How does a small protein grip a surface crowded with positive charge yet broken up by oily patches? That is the problem posed by this site on the ribonuclease P protein component from Piscirickettsiaceae, where arginines and lysines lie among nonpolar side chains on helices, strands and loops.

The target sequence is: MASRQNADSPDKPEDASAAQAAQSQTAECASGLLDYDALLAGETFPKALRLRKPGEFRHVFANATRFANRHWTFLVRENGLPIPRMGLAIARKQAGKAHDRNRIKRIARECFRKQKRALVGYDIVILARQGVADVDNATLVRSFEHLVRKIRKHFQTKDTQ

The starting design, a 63-residue minibinder, is: QSARELFNEAFDEFDEAIDAIKEALAAAGGRDPELIRALAELQRSRGNFFIRFIAENFDVDFD

Every structure and change in binding described here is computed, not measured. Each step mutates the running best, which at first is the starting design.

If D to E at position 63 were adopted, would it be worth keeping? Not especially; predicted binding barely changes, so D63 stays. This last residue of the binder makes backbone hydrogen bonds with target R50 and R109. Glutamate keeps the same charge and the link to R50, and losing the link to R109 appears to cost little.

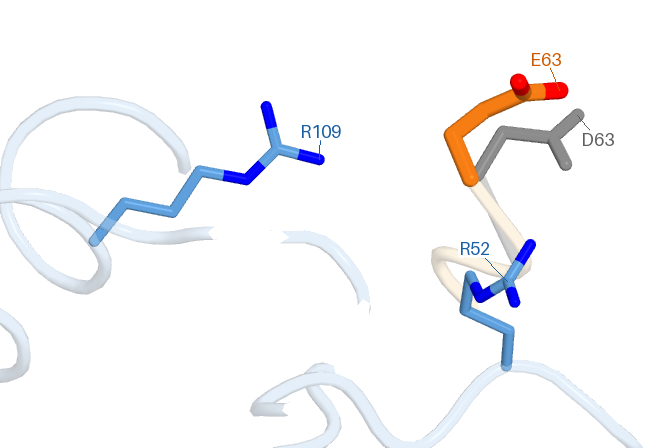
D to E at position 63 near target R52 and R109, with the old side chain gray, the new one orange and target residues blue. These views use one predicted model apiece and draw its polar contacts as dashes; the text counts only contacts that most of the models share.

Imagine a binder that differs from the running best only by Q to E at position 43, F to L at 50 and N to H at 57. How would its affinity compare? Predicted affinity is far lower, and the set is dropped. All three sit in the second helix. E43 loses the hydrogen bond to target N63, while L50 still meets target F61 and H57 keeps the backbone bond to target R92. Binder N8 also loses its bond to target R66. No single mutation can be blamed.

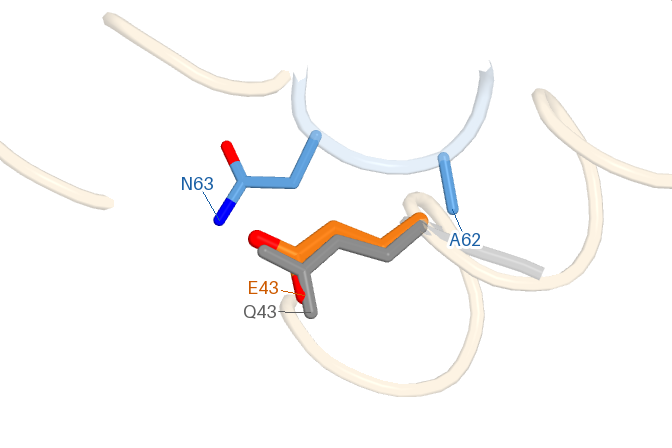
Q to E at position 43, beside target A62 and N63.

Is the variant with N to M at position 8 worse at binding than the running best? Yes, it is predicted to be far worse, so N8 stays. From the first helix, asparagine hydrogen-bonds to target R66. Methionine only rests against target R66 and T73, which suggests that nonpolar contact is a poor substitute for that bond.

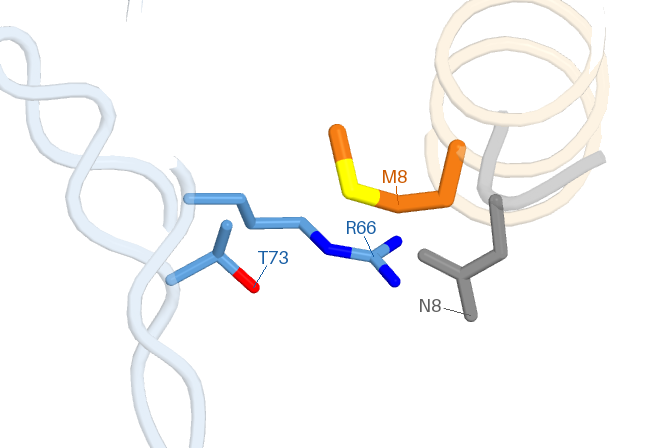
N to M at position 8, with target R66 and T73.

Rank R to L at position 4 against the running best: which binds more strongly? The variant is predicted to be stronger, and L4 is carried forward. In the first helix, the binder's arginine lies against target R129, putting like charges close together. Leucine still touches R129 and also reaches target L127, so relief of repulsion and added nonpolar contact are plausible reasons. Binder F7 also gains contact with target F61, while binder R46 loses some of its hold nearby.

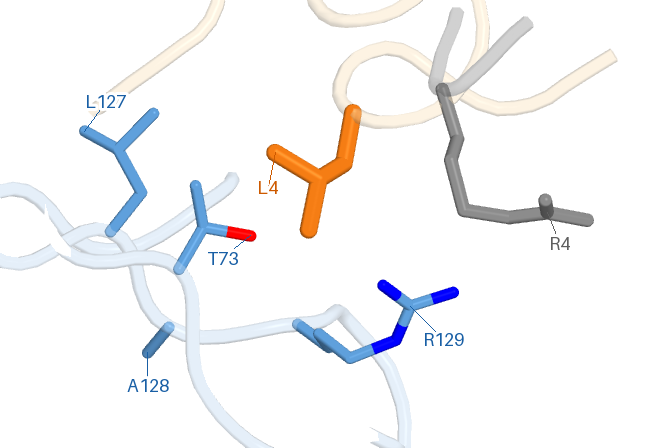
R to L at position 4, with target T73, L127, A128 and R129.

Would M in place of the current residue, that is, F to M at position 58, be worth keeping? No, predicted binding declines. In the binder's strand, F58 lies across target A89, I90, A91 and L127. Methionine reaches the same residues, but the backbone hydrogen bond to target R92 disappears. The rigid ring may position the strand better than a flexible chain does.

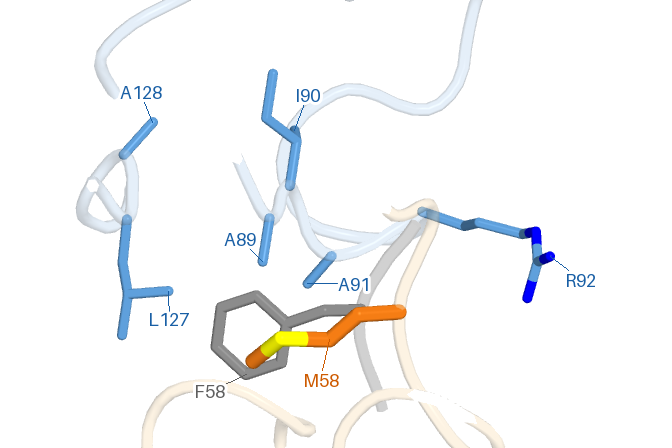
F to M at position 58, with target A89 to R92 and L127.

Suppose the only difference is N to D at position 48. How would affinity compare? It is predicted to be roughly unchanged, and N48 stays. A hydrogen bond from the second helix to target R58 becomes a salt bridge. The added attraction may be offset by the cost of drawing charged groups out of water.

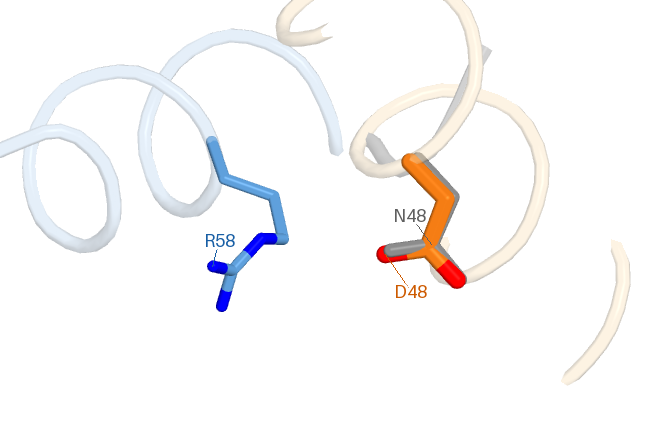
N to D at position 48, beside target R58.

Does F to M at position 11 make a worse binder than the running best? Yes, modelled binding is weaker, so F11 stays. This first-helix ring touches target A64, R66 and L75, whereas methionine misses A64. Binder D15 gains a salt bridge to target R66, but that apparently cannot make up for the ring's broad surface.

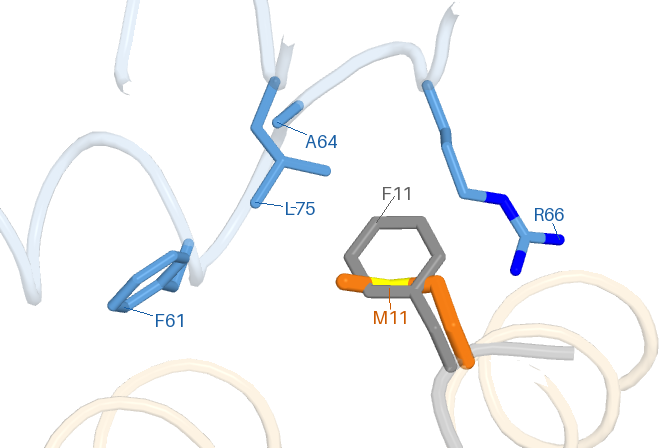
F to M at position 11, among target F61, A64, R66 and L75.

Set F to W at position 7 against the running best: which binds more strongly? The running best does, by a wide predicted margin. F7, in the first helix, nestles among target F61, L75 and L127. Tryptophan loses F61, and binder L4 loses target L127, suggesting that the larger ring fits poorly and disturbs its neighbour.

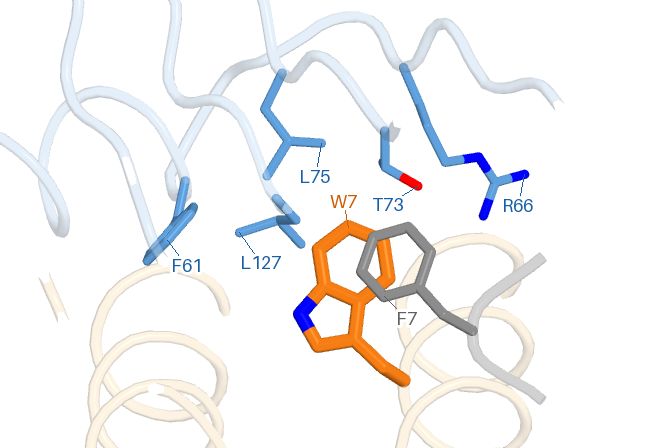
F to W at position 7, with target F61, L75 and L127.

If D to M at position 15, Q to E at 43 and I to F at 51 were adopted, would they be worth keeping? No, computed binding declines. Position 15, in the first helix, has no steady target contact either way. In the second helix, E43 gives up the hydrogen bond to target N63, while F51 adds target F57 and F61 to the existing P54 and R58 contacts. Binder L4, F7 and F11 all lose some contact, so the gain on one helix may come at the other's expense.

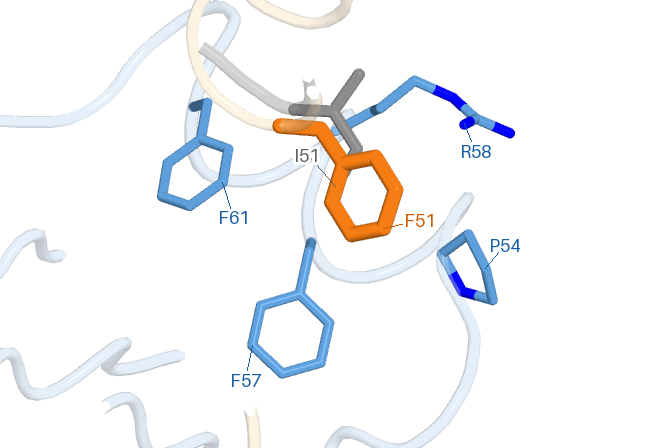
I to F at position 51, with target P54, F57, R58 and F61.

Imagine combining N to M at position 8, N to D at 48 and I to F at 51. How would affinity compare? It is predicted to be lower, and none is kept. D48 forms a salt bridge with target R58 and F51 broadens its contacts, but M8 cannot maintain the hydrogen bonding to target R66, and binder F11 and F58 lose some contact. The decline is milder than with M8 alone, though that step used an earlier running best.

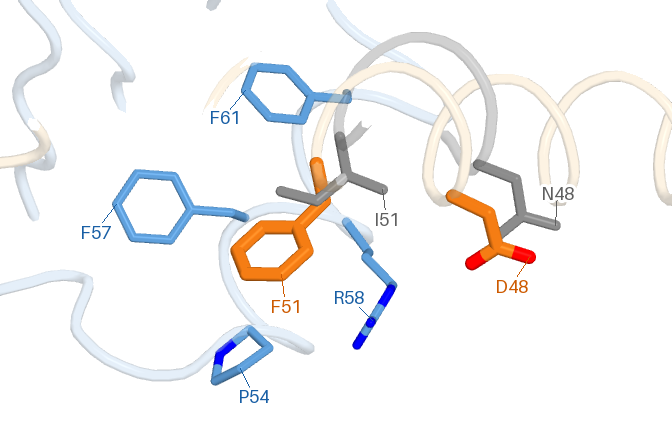
I to F at position 51 and N to D at 48, with target P54, F57, R58 and F61.

Is the variant with D to E at position 61 a worse binder? No, it is predicted to be equivalent, and D61 stays. In the binder's tail, both residues pair with the backbone of target L88 and touch target K105. Glutamate exchanges salt bridges to target K105 and R109 for contact with L88 and I90, apparently an even trade.

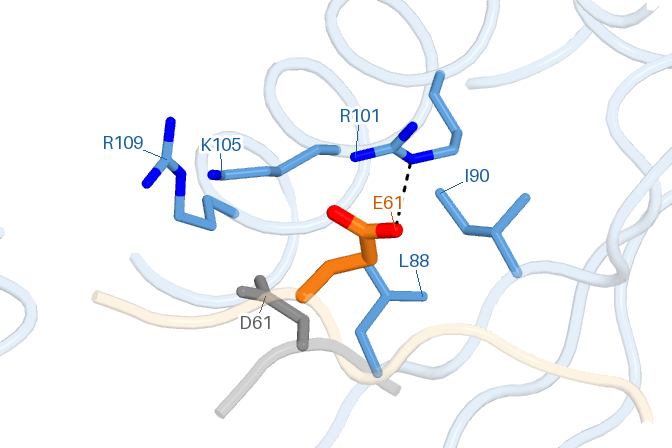
D to E at position 61, with target L88, I90, K105 and R109.

Rank F to L at position 58 against the running best: which is stronger? The running best is predicted to bind far more strongly. Of the target patch under the ring, leucine reaches only A91. Backbone hydrogen bonds from binder positions 56, 57 and 58 to target R92 also vanish, supporting the idea that F58 anchors this whole stretch.

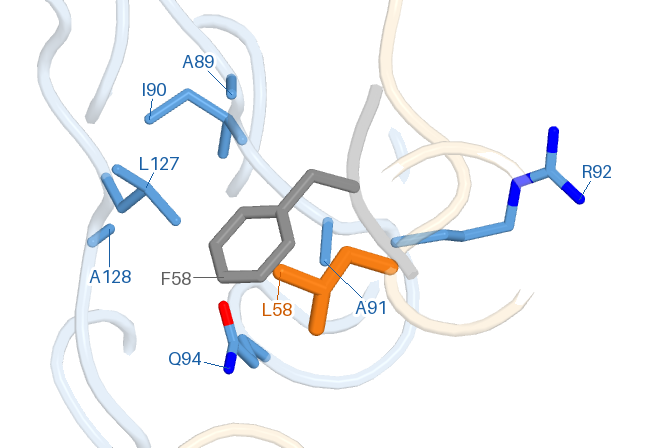
F to L at position 58, with target A89 to R92 and L127.

Would F to Y at position 7 be worth adopting? No, predicted binding falls sharply. Tyrosine keeps contact with target L127 but loses F61 and L75. It adds only a hydroxyl, yet that group needs both room and a polar partner, which this oily patch may not offer.

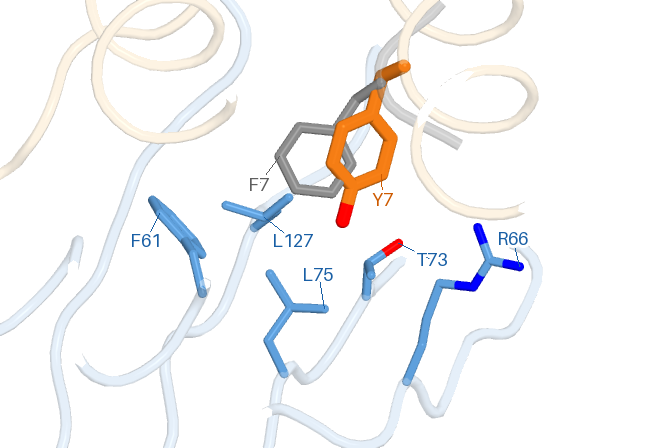
F to Y at position 7, with target F61, L75 and L127.

Picture the running best with N to Q at position 8, F to L at 11 and F to V at 58. How would affinity compare? It is predicted to be much lower, and the set is dropped. Q8 still hydrogen-bonds to target R66, but L11 loses target A64 and V58 loses target A91 and L127. Replacing both rings with smaller side chains is a plausible cause, though the effects cannot be separated.

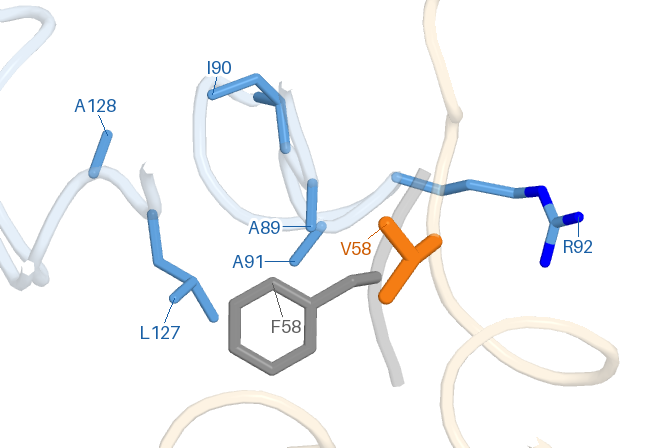
F to V at position 58, with target A89 to R92 and L127.

Is the variant with E to D at position 5, N to H at 57 and F to L at 62 worse at binding? No, it is predicted to be better, and all three mutations join L4 in the running best. In the first helix, E5 has no lasting target contact, whereas D5 forms a salt bridge with target R129. H57 preserves the backbone bond to target R92. In the tail, L62 keeps target R52 but gives up K53, P54 and F57. Binder N8 gains a hydrogen bond to target T73. The new salt bridge is a tempting explanation, but no step isolates it.

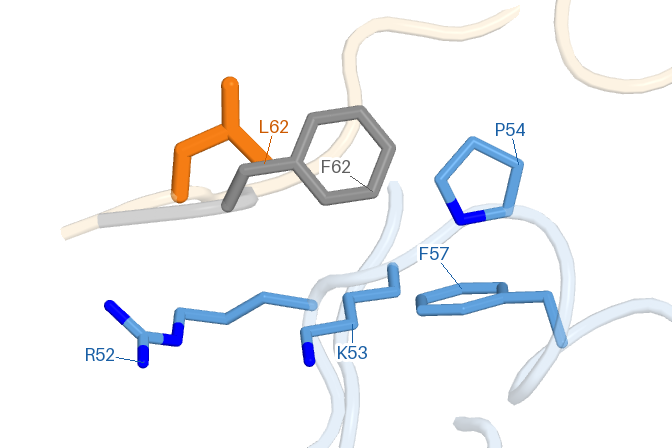
F to L at position 62, with target R52, K53, P54 and F57.

Which binds more strongly, this new running best or a variant with F to M at position 7, Q to E at 43 and I to F at 51? The running best does, by a large predicted margin. M7 loses target F61 and L75, E43 only grazes target N63, and binder D5 loses its salt bridge to target R129. F51 covers more of the target than isoleucine does, but that does not rescue the combination.

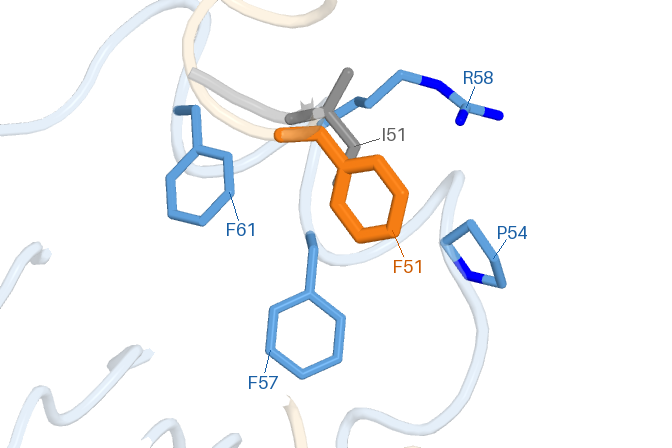
I to F at position 51, beside target P54, F57, R58 and F61.

If E to D at position 56 were adopted, would it be worth keeping? Not especially; modelled binding hardly moves, so E56 stays. Near the end of the second helix, either residue reaches target R92 through a backbone hydrogen bond, which probably makes side-chain length unimportant.

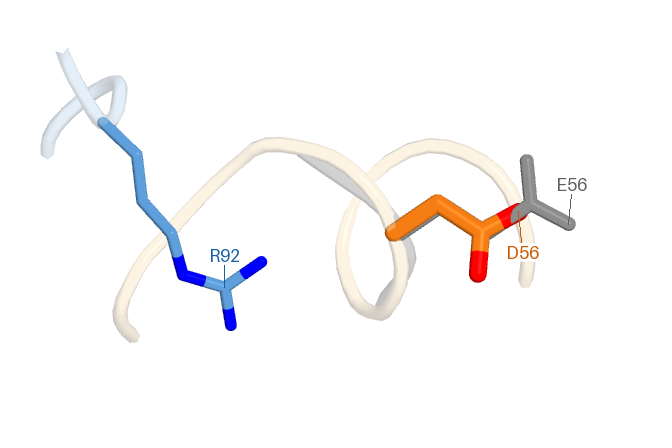
E to D at position 56, beside target R92.

Imagine E to L at position 56, F to Y at 58 and D to N at 61 together. How would affinity compare? Predicted affinity is far lower, and none is kept. L56 has no steady contact, and Y58 retains the ring's nonpolar contacts, but both lose their backbone bonds to target R92. Neutral N61 loses the salt bridge to target R109. Removing acids beside so basic a surface may contribute, as may the added hydroxyl.

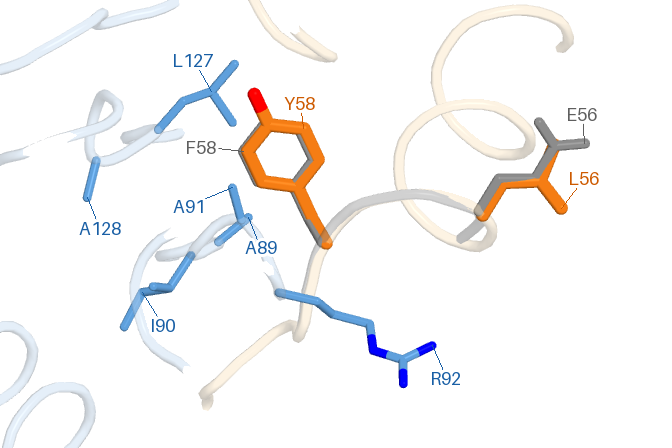
F to Y at position 58 and E to L at 56, with target A89 to R92 and L127.

Is the variant with N to M at position 8, D to M at 15 and Q to E at 43 worse at binding? Yes, it is predicted to be worse, and the running best stands. M8 touches target R66 and T73 without asparagine's hydrogen bonds, and E43 likewise touches target N63 without bonding to it. Position 15 goes from marginal contact to no steady contact. The lost hydrogen bonds are a reasonable, unproven explanation.

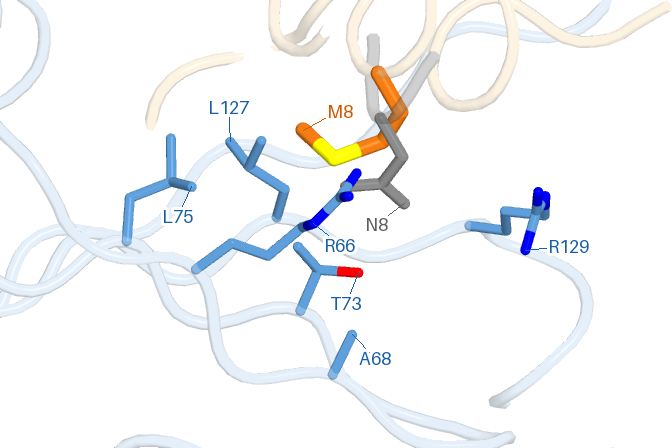
N to M at position 8, with target R66, A68, T73 and L75.

Which design is best overall? The predictions favor the one carrying R to L at position 4, E to D at 5, N to H at 57 and F to L at 62, and its interface is modelled with confidence.

Its sequence is: QSALDLFNEAFDEFDEAIDAIKEALAAAGGRDPELIRALAELQRSRGNFFIRFIAEHFDVDLD

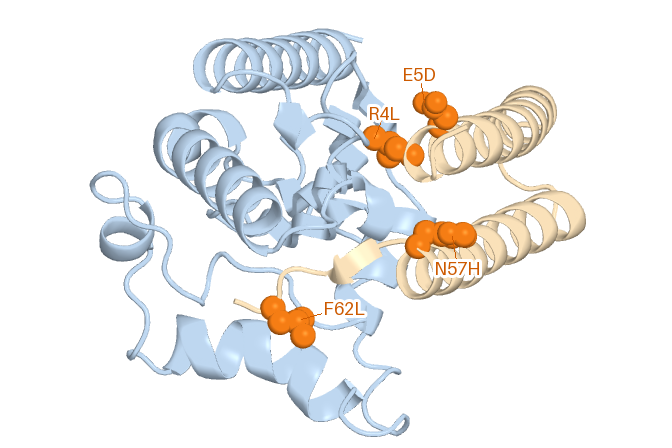
The whole final complex, with the target pale blue, the binder pale orange and side chains that differ from the start as orange spheres.

What, then, does this target want from a binder? The predictions favor phenylalanine at binder positions 7, 11 and 58, covering the nonpolar surface around target F61, L75, L127 and A89 to A91. Every replacement tried at these positions, whether larger, smaller, more flexible or more polar, fares worse alone or in combination. Beside target R129, they favor a nonpolar residue over a positive one at position 4, and possibly a short acid at 5.

They also favor hydrogen-bonding amides, with binder N8 facing target R66 and T73 and, less certainly, binder Q43 facing target N63. Backbone bonds from binder positions 57, 59 and 61 to target R92, I90 and L88 appear worth preserving, while either acid serves at 56, 61 and 63. What the predictions discourage is giving up a fitted ring or a hydrogen bond for more contact elsewhere. Even on this positive surface, an extra salt bridge does not guarantee stronger predicted binding.